Editing a minibinder against a DUF1161 domain-containing protein

A single phenylalanine is the only aromatic residue at the site considered here, on a DUF1161 domain-containing protein from Pseudomonadota. It belongs to a mostly helical surface where hydrophobic side chains sit among charged ones. Every structure and every change in binding below comes from computation, not experiment.

Target sequence: MTSILMALLIGSAGPAFAQDQLRETALQMQAGQQFAEKLIQNALPIGKTGDFQLALKEGKNWECLVRIKNGAGYGTTVTADAESPERACVKAVLALNKEKAL

Starting binder, 78 residues: MKKLIRKLFKEIEENGPSEEEIAEMILEMSGGSKAVVREMVAAALEVIQESMEESENGEISDAEYRGLAALQDVLHAL

This is the structural model for those sequences.
């Protein structure tokens, strides 16, 4: 009852929770990256390109960095934070739009 | 076009439709035209920007997020 059940309980509760949290974060990152790619393609003027970087900060605070490419280098860069990667990137793109960098 | 987008966001907020139902609404509003959906995406960003400027915290509503996401999905599917 003791050793095997303790190992099973630990294995079920501990690794399962860690795997679920990692899986959820990975799925959220993947979905956010797909969303941001479409967002940047659709928000940028014809002839301009940009890229982005997503990071999970403290807790569920996501950061999206968006920057416009100027030839081989980079020009305007904006960061924004939100509770999801998608919302962070929308905020960043809108900030670029407001600065007329788009 | 912004009136169409405000209607879309209002319908999403009031009726709580599924992602599939939102896509169907977008296809009906656009007539299945990729060019129109592209214009709808641009208008959605303008509407969201105006809404964020009126908000003290600059947060994007769930309806706005869901609508923009669906518009982008439909645009890339067409």
């Amino acid at each position: 009852m003791t050793s095997i059940l303790m190992a099973l309980l630990i294995g079920s509760a501990g690794p399962a929770f860690a795997q679920d949290q990692l899986r959820e974060t990975a799925l959220q990152m993947q979905a956010g990256q797909q969303f941001a790619e479409k967002l940047i393609q659709n928000a940028l003027p014809i002839g301009k390109t940009g890229d982005f970087q997503l990071a999970l900060k403290e807790g569920k605070n996501w950061e999206c960095l968006v920057r416009i490419k100027n030839g081989a280098g980079y020009g305007t860069t904006v960061t924004a934070d939100a509770e999801s990667p998608e919302r962070a990137c929308v905020k960043a793109v809108l900030a670029l739009n407001k600065e007329k960098a788009l | 076009m912004k009136k169409l987008i405000r209607k879309l966001f209002k319908e999403i907020e009031e009726n709580g439709p599924s992602e599939e139902e939102i896509a169907e609404m977008i296809l009906e509003m656009s007539g299945g035209s990729k060019a129109v959906v592209r214009e709808m995406v641009a208008a959605a960003l303008e509407v969201i920007q105006e809404s964020m400027e009126e908000s003290e915290n600059g947060e994007i509503s769930d309806a706005e997020y869901r609508g923009l996401a669906a518009l982008q999905d439909v645009l890339h599917a067409l």

The binder meets the target through its third and fourth helices and the loop between them. Each candidate is made from the running best, initially the starting design, and compared with it. All edits are to the binder.

The first candidate pairs E59V with L68V, and predicted affinity falls sharply. In the running best, loop residue Glu59 forms a salt bridge with target Lys91, while Leu68 in helix 4 rests against target Phe35 and Val90. Valine lacks the charge of one and the reach of the other. No reliable binding arrangement emerges, and either edit could be responsible.

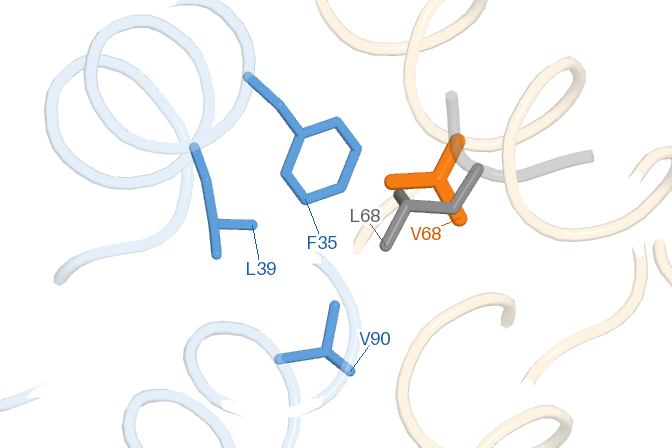
L68V beside target Phe35, Leu39 and Val90, with the old side chain gray, the new one orange and target residues blue. Here and below, any dashes link polar atoms that lie close in one sampled model; only those that persist from model to model count as bonds in the text.

L45A is predicted to be strongly deleterious. Leu45, in helix 3, lies against target Ala43 and Leu94, and with alanine there the binder has no convincing placement. Since this edit stands alone, it suggests that leucine's fit against that hydrophobic patch matters greatly.

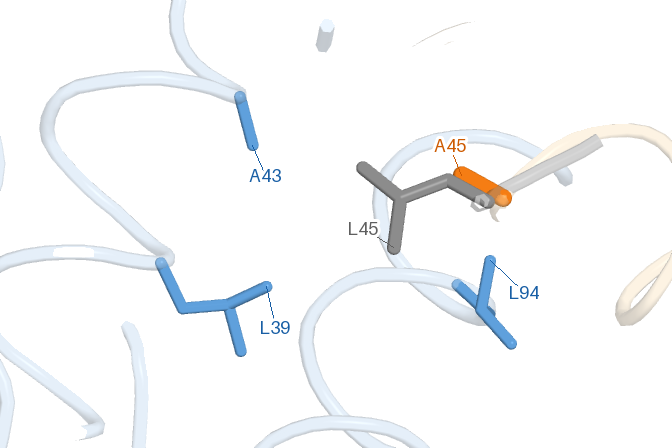
L45A with target Leu39, Ala43 and Leu94.

D62Y and Y65D, which exchange two helix 4 residues, are predicted to diminish binding greatly. Asp62 pairs with target Arg87, and Tyr65 lies across target Phe35, Glu86 and Arg87. The exchange removes that salt bridge and could bring a negative charge near Glu86, although the modelled complex is too uncertain to show this.

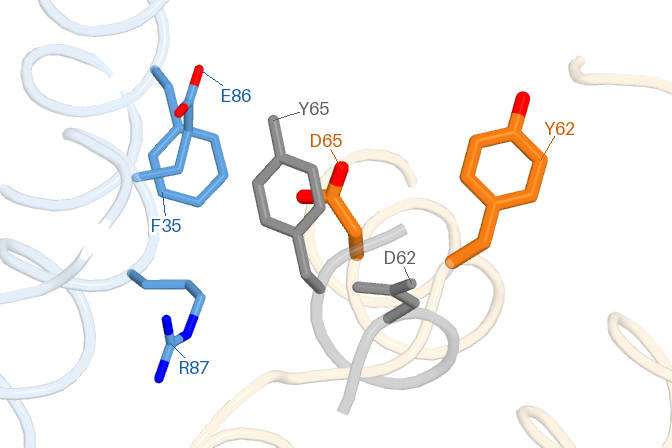
Y65D and D62Y with target Phe35, Glu86 and Arg87.

H76N is predicted to be neutral and is not kept. Histidine and asparagine both lean on target Lys38 from helix 4, so the ring seems dispensable.

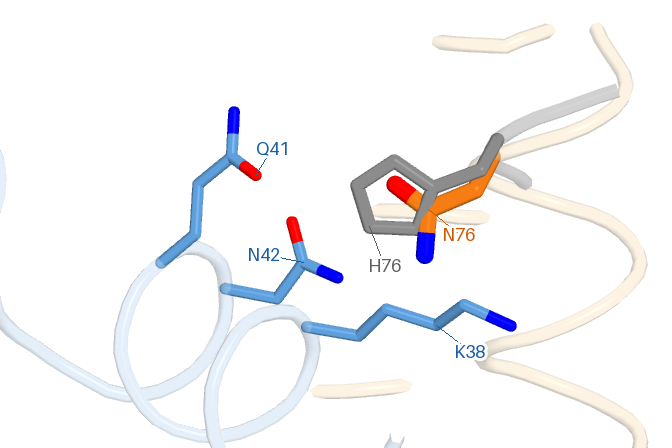
H76N with target Lys38, Gln41 and Asn42.

With M52W and L75G, predicted affinity falls. Met52 in helix 3 sits against target Lys91 and Leu94, whereas Leu75 in helix 4 only grazes target Asn42. Tryptophan may be too bulky and glycine may loosen the helix, but no trustworthy complex is available to separate these possibilities.

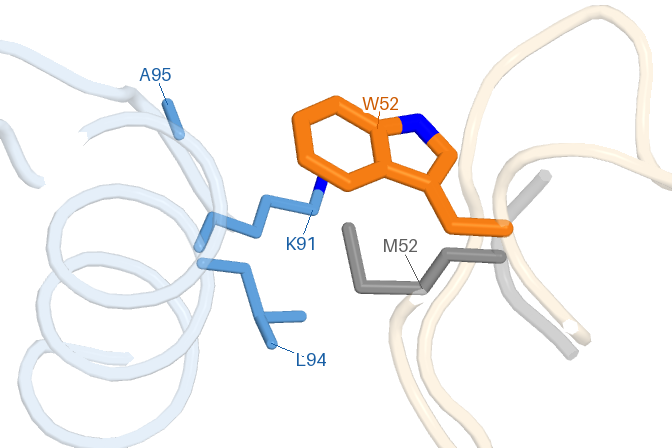
M52W with target Lys91, Leu94 and Ala95.

Combining E53K with L68V is predicted to be highly deleterious, and the binder's placement becomes uncertain. Glu53 in helix 3 forms a salt bridge with target Lys98, which a lysine would be expected to repel. Shortening Leu68 may also weaken its hold on target Phe35 and Val90. L68V has now appeared in two large losses, though never alone.

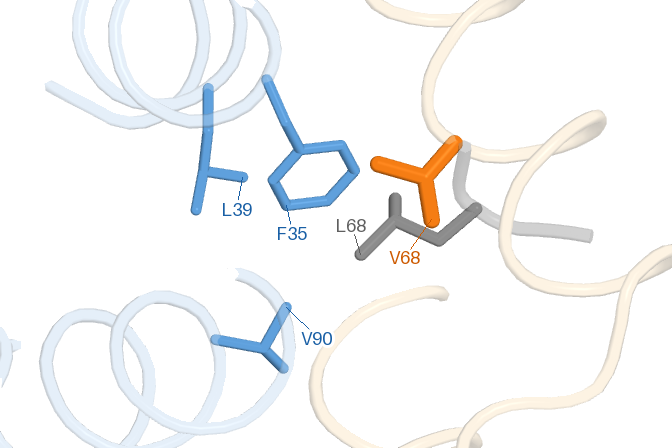
L68V with target Phe35, Leu39 and Val90.

I60L together with D73S is predicted to diminish binding severely. Loop residue Ile60 touches target Val90 and hydrogen-bonds through its backbone to target Arg87, while Asp73 in helix 4 pairs with target Lys38. Leucine moves the side-chain branch point and serine removes a charge. The result has no dependable structure to explain it.

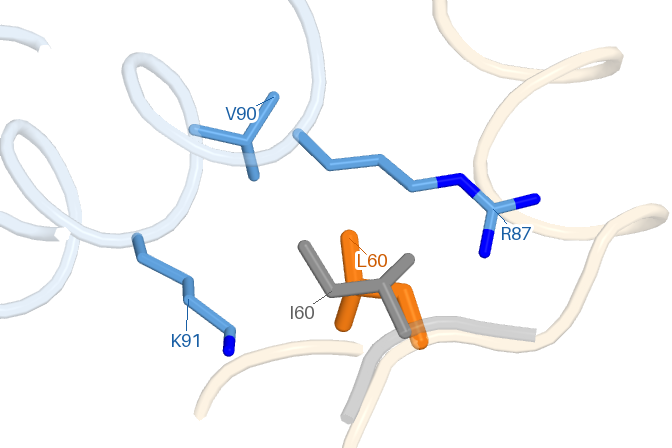
I60L, laid onto the earlier design's pose, with target Arg87, Val90 and Lys91.

Q72L is predicted to boost binding greatly and becomes the running best. Gln72, in helix 4, lies against target Lys38 and Leu39 and hydrogen-bonds to the Leu39 backbone. Leucine gives up that bond, keeps both neighbors and adds target Phe35, while binder Leu75 settles against target Asn42. A well-fitting nonpolar side chain is probably worth more here than the hydrogen bond, since polar groups pay a price for shedding water.

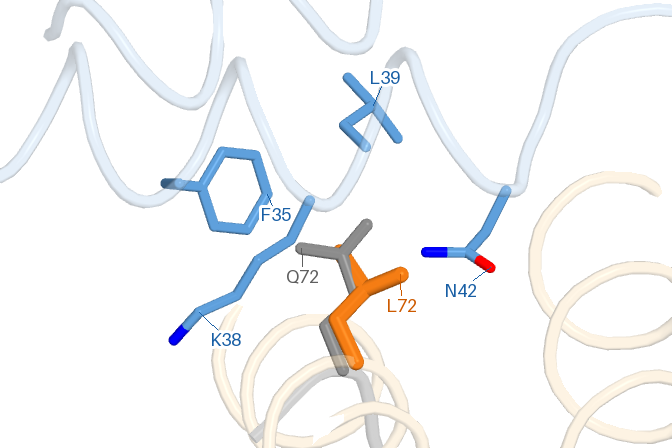
Q72L with target Phe35, Lys38, Leu39 and Asn42.

For L45I with Y65K, predicted affinity falls steeply, leaving no credible binding arrangement. Isoleucine branches closer to the backbone than leucine and may fit target Ala43 and Leu94 less well. Lysine at 65 could place a positive charge beside target Arg87. The two effects cannot be separated.

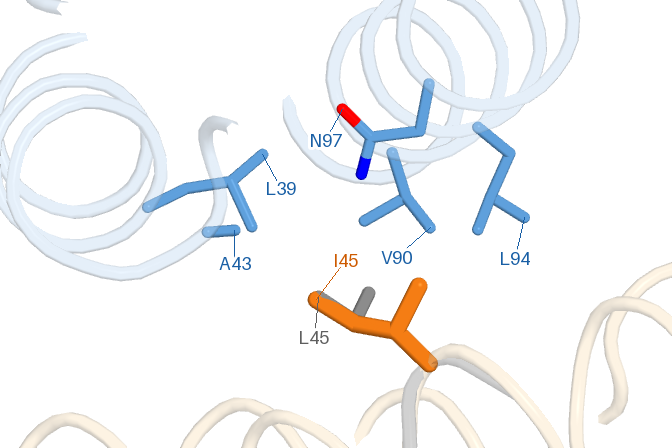
L45I, laid onto the earlier design's pose, with target Leu39, Ala43, Val90, Leu94 and Asn97.

G58D with Y65V is predicted to be beneficial, and both edits join Q72L in the running best. Gly58 in the loop hardly reaches target Lys91, whereas Asp58 makes a backbone hydrogen bond to it. Val65 keeps tyrosine's contacts with target Glu86 and Arg87 but leaves Phe35, and binder Leu68 now rests on Phe35 without touching Val90. The loop may be better anchored, but neither edit can take the credit alone.

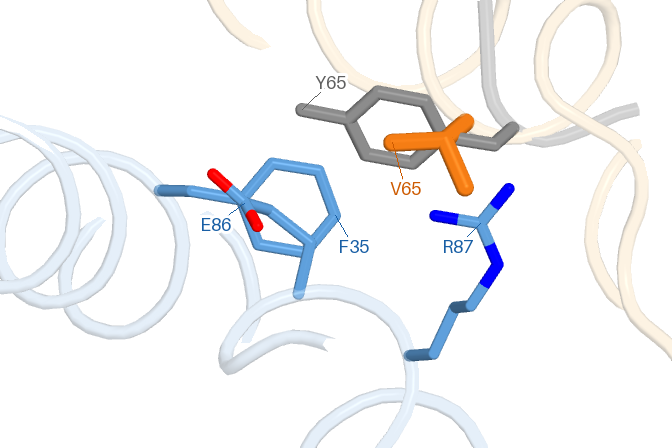
Y65V with target Phe35, Glu86 and Arg87.

D73S with H76R leaves predicted affinity about the same, so the running best stands. Ser73 replaces the salt bridge to target Lys38 with a hydrogen bond. Arg76 lies along Lys38 as histidine does and adds a hydrogen bond to target Gln41. These polar exchanges may be small or may cancel.

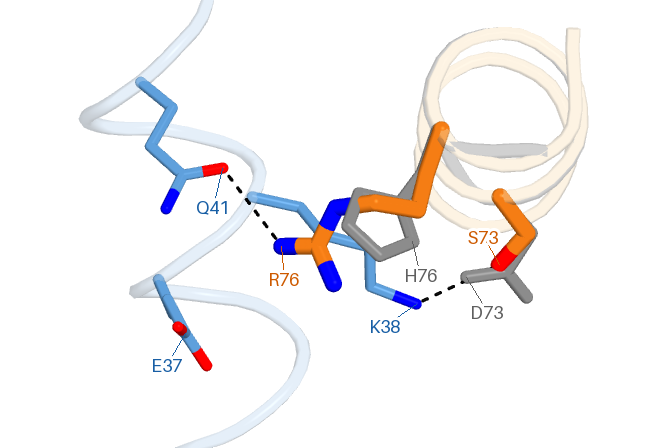
H76R and D73S with target Glu37, Lys38 and Gln41.

L72F with L75M is predicted to diminish binding. Phe72 retains leucine's contacts with target Phe35, Lys38 and Leu39 and extends to Asn42, which Met75 also touches, as Leu75 does. Binder His76, however, loses target Lys38. The larger ring may crowd this spot, though methionine could contribute too.

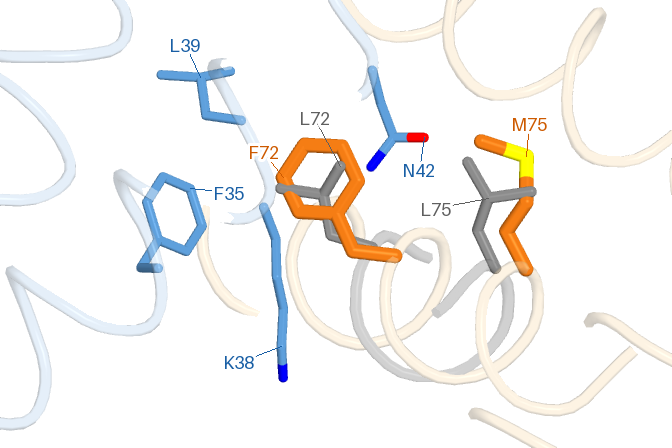
L72F and L75M with target Phe35, Lys38, Leu39 and Asn42.

L45F with L75M is predicted to be strongly deleterious. Phe45 keeps target Ala43 and Leu94 and adds Leu39, Met75 stays on target Asn42, and binder Leu72 gains Asn42. These contacts do not explain the loss. Every replacement of Leu45 has accompanied a large drop, hinting at a requirement for shape, but L75M is also shared with the previous candidate.

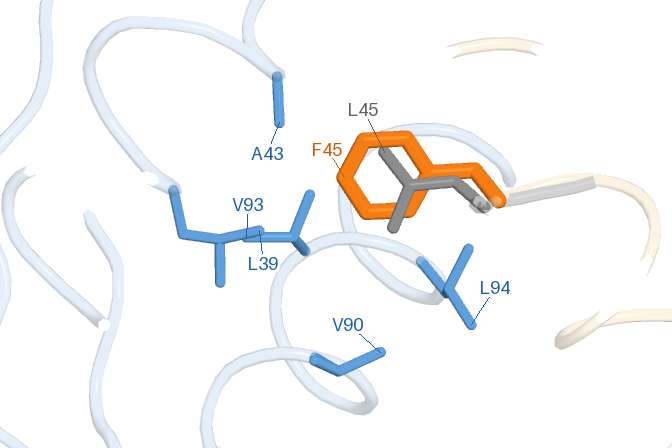
L45F with target Leu39, Ala43, Val90, Val93 and Leu94.

D73S alone is predicted to be neutral and is set aside. Serine scarcely reaches target Lys38, so the aspartate's salt bridge appears to add little. This makes I60L the likelier cause of the earlier loss with D73S, although the running best has since changed.

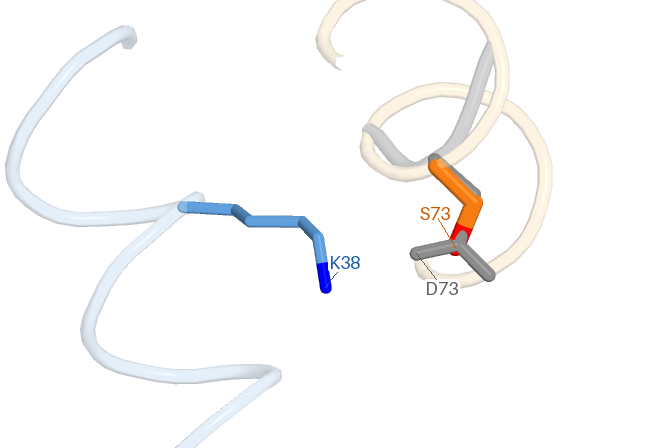
D73S with target Lys38.

V65M with H76K makes no clear difference to predicted affinity, and neither edit is kept. Met65 adds target Phe35 and Val90 to valine's Glu86 and Arg87, and Lys76 takes histidine's place against target Lys38. Binder Leu68 regains target Val90, but binder Ile60 stops packing against target Arg87 and Lys91. Gains along the helix may be offset in the loop.

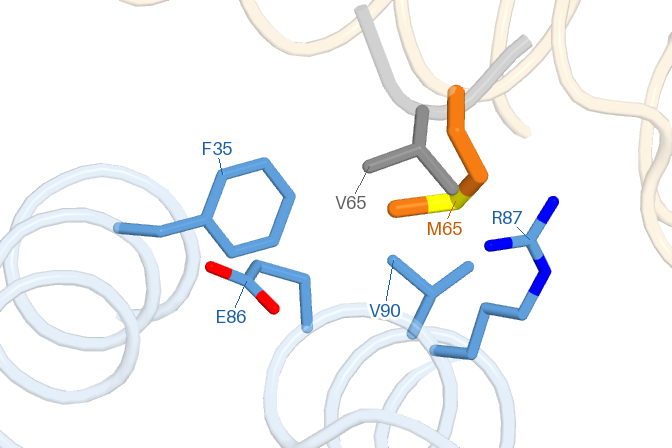
V65M with target Phe35, Glu86, Arg87 and Val90.

With the loop edits N57Q and I60E, predicted affinity falls sharply. Asn57 only brushes target Lys91, and glutamine finds no consistent partner. Glu60 preserves isoleucine's backbone hydrogen bond to target Arg87 and its packing on Arg87 and Val90, but loses Lys91. Binder Met52 also leaves Lys91 and Val65 leaves target Glu86, while binder Gln49 gains a hydrogen bond to the target's Leu94 backbone. Despite the positive charges nearby, position 60 may depend on isoleucine's nonpolar shape, though N57Q could share the blame.

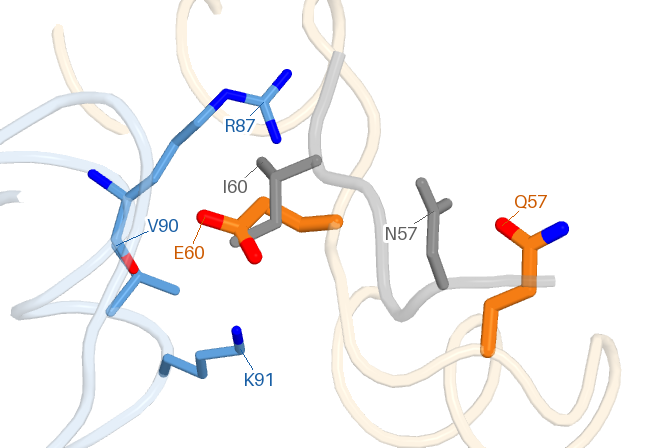
I60E and N57Q with target Arg87, Val90 and Lys91.

The best design overall carries G58D, Y65V and Q72L. It is predicted to bind much better than the starting design, and its interface is modelled with confidence.

Final binder: MKKLIRKLFKEIEENGPSEEEIAEMILEMSGGSKAVVREMVAAALEVIQESMEESENDEISDAEVRGLAALLDVLHAL

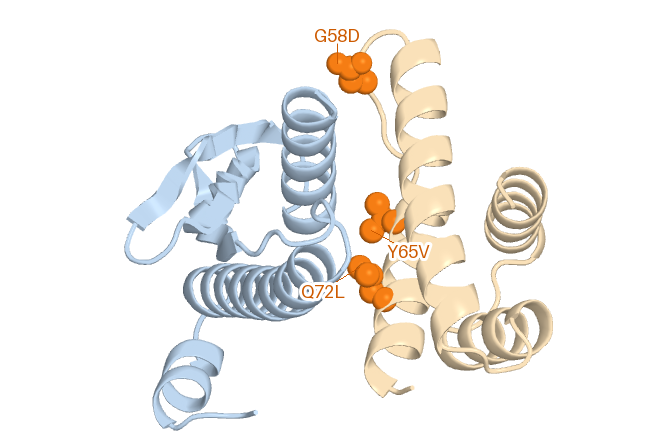
The final complex, with the target pale blue, the binder pale orange and side chains that differ from the start as orange spheres.

For this target, the predictions favor closely fitting aliphatic side chains over its hydrophobic patches. The clearest cases, each isolated by a single edit, are binder Leu72 against target Phe35, Lys38 and Leu39, and binder Leu45 against target Ala43 and Leu94. With less direct evidence, they favor keeping binder Leu68 on Phe35, Met52 by Lys91, and Ile60 against Arg87, Val90 and Lys91. Around the target's Glu86, Arg87 and Lys91, they favor an uncharged residue such as valine or methionine at binder position 65, alongside Asp58 and Asp62. Binder positions 73 and 76, beside target Lys38, tolerate the polar replacements tried. The predictions argue against shrinking Leu45 and, from paired edits only, against aromatic bulk at 45, 52 or 72, a charge at 60 or 65, and removing the acidic residues at 53, 59 or 62. Extra contacts alone do not ensure a predicted gain.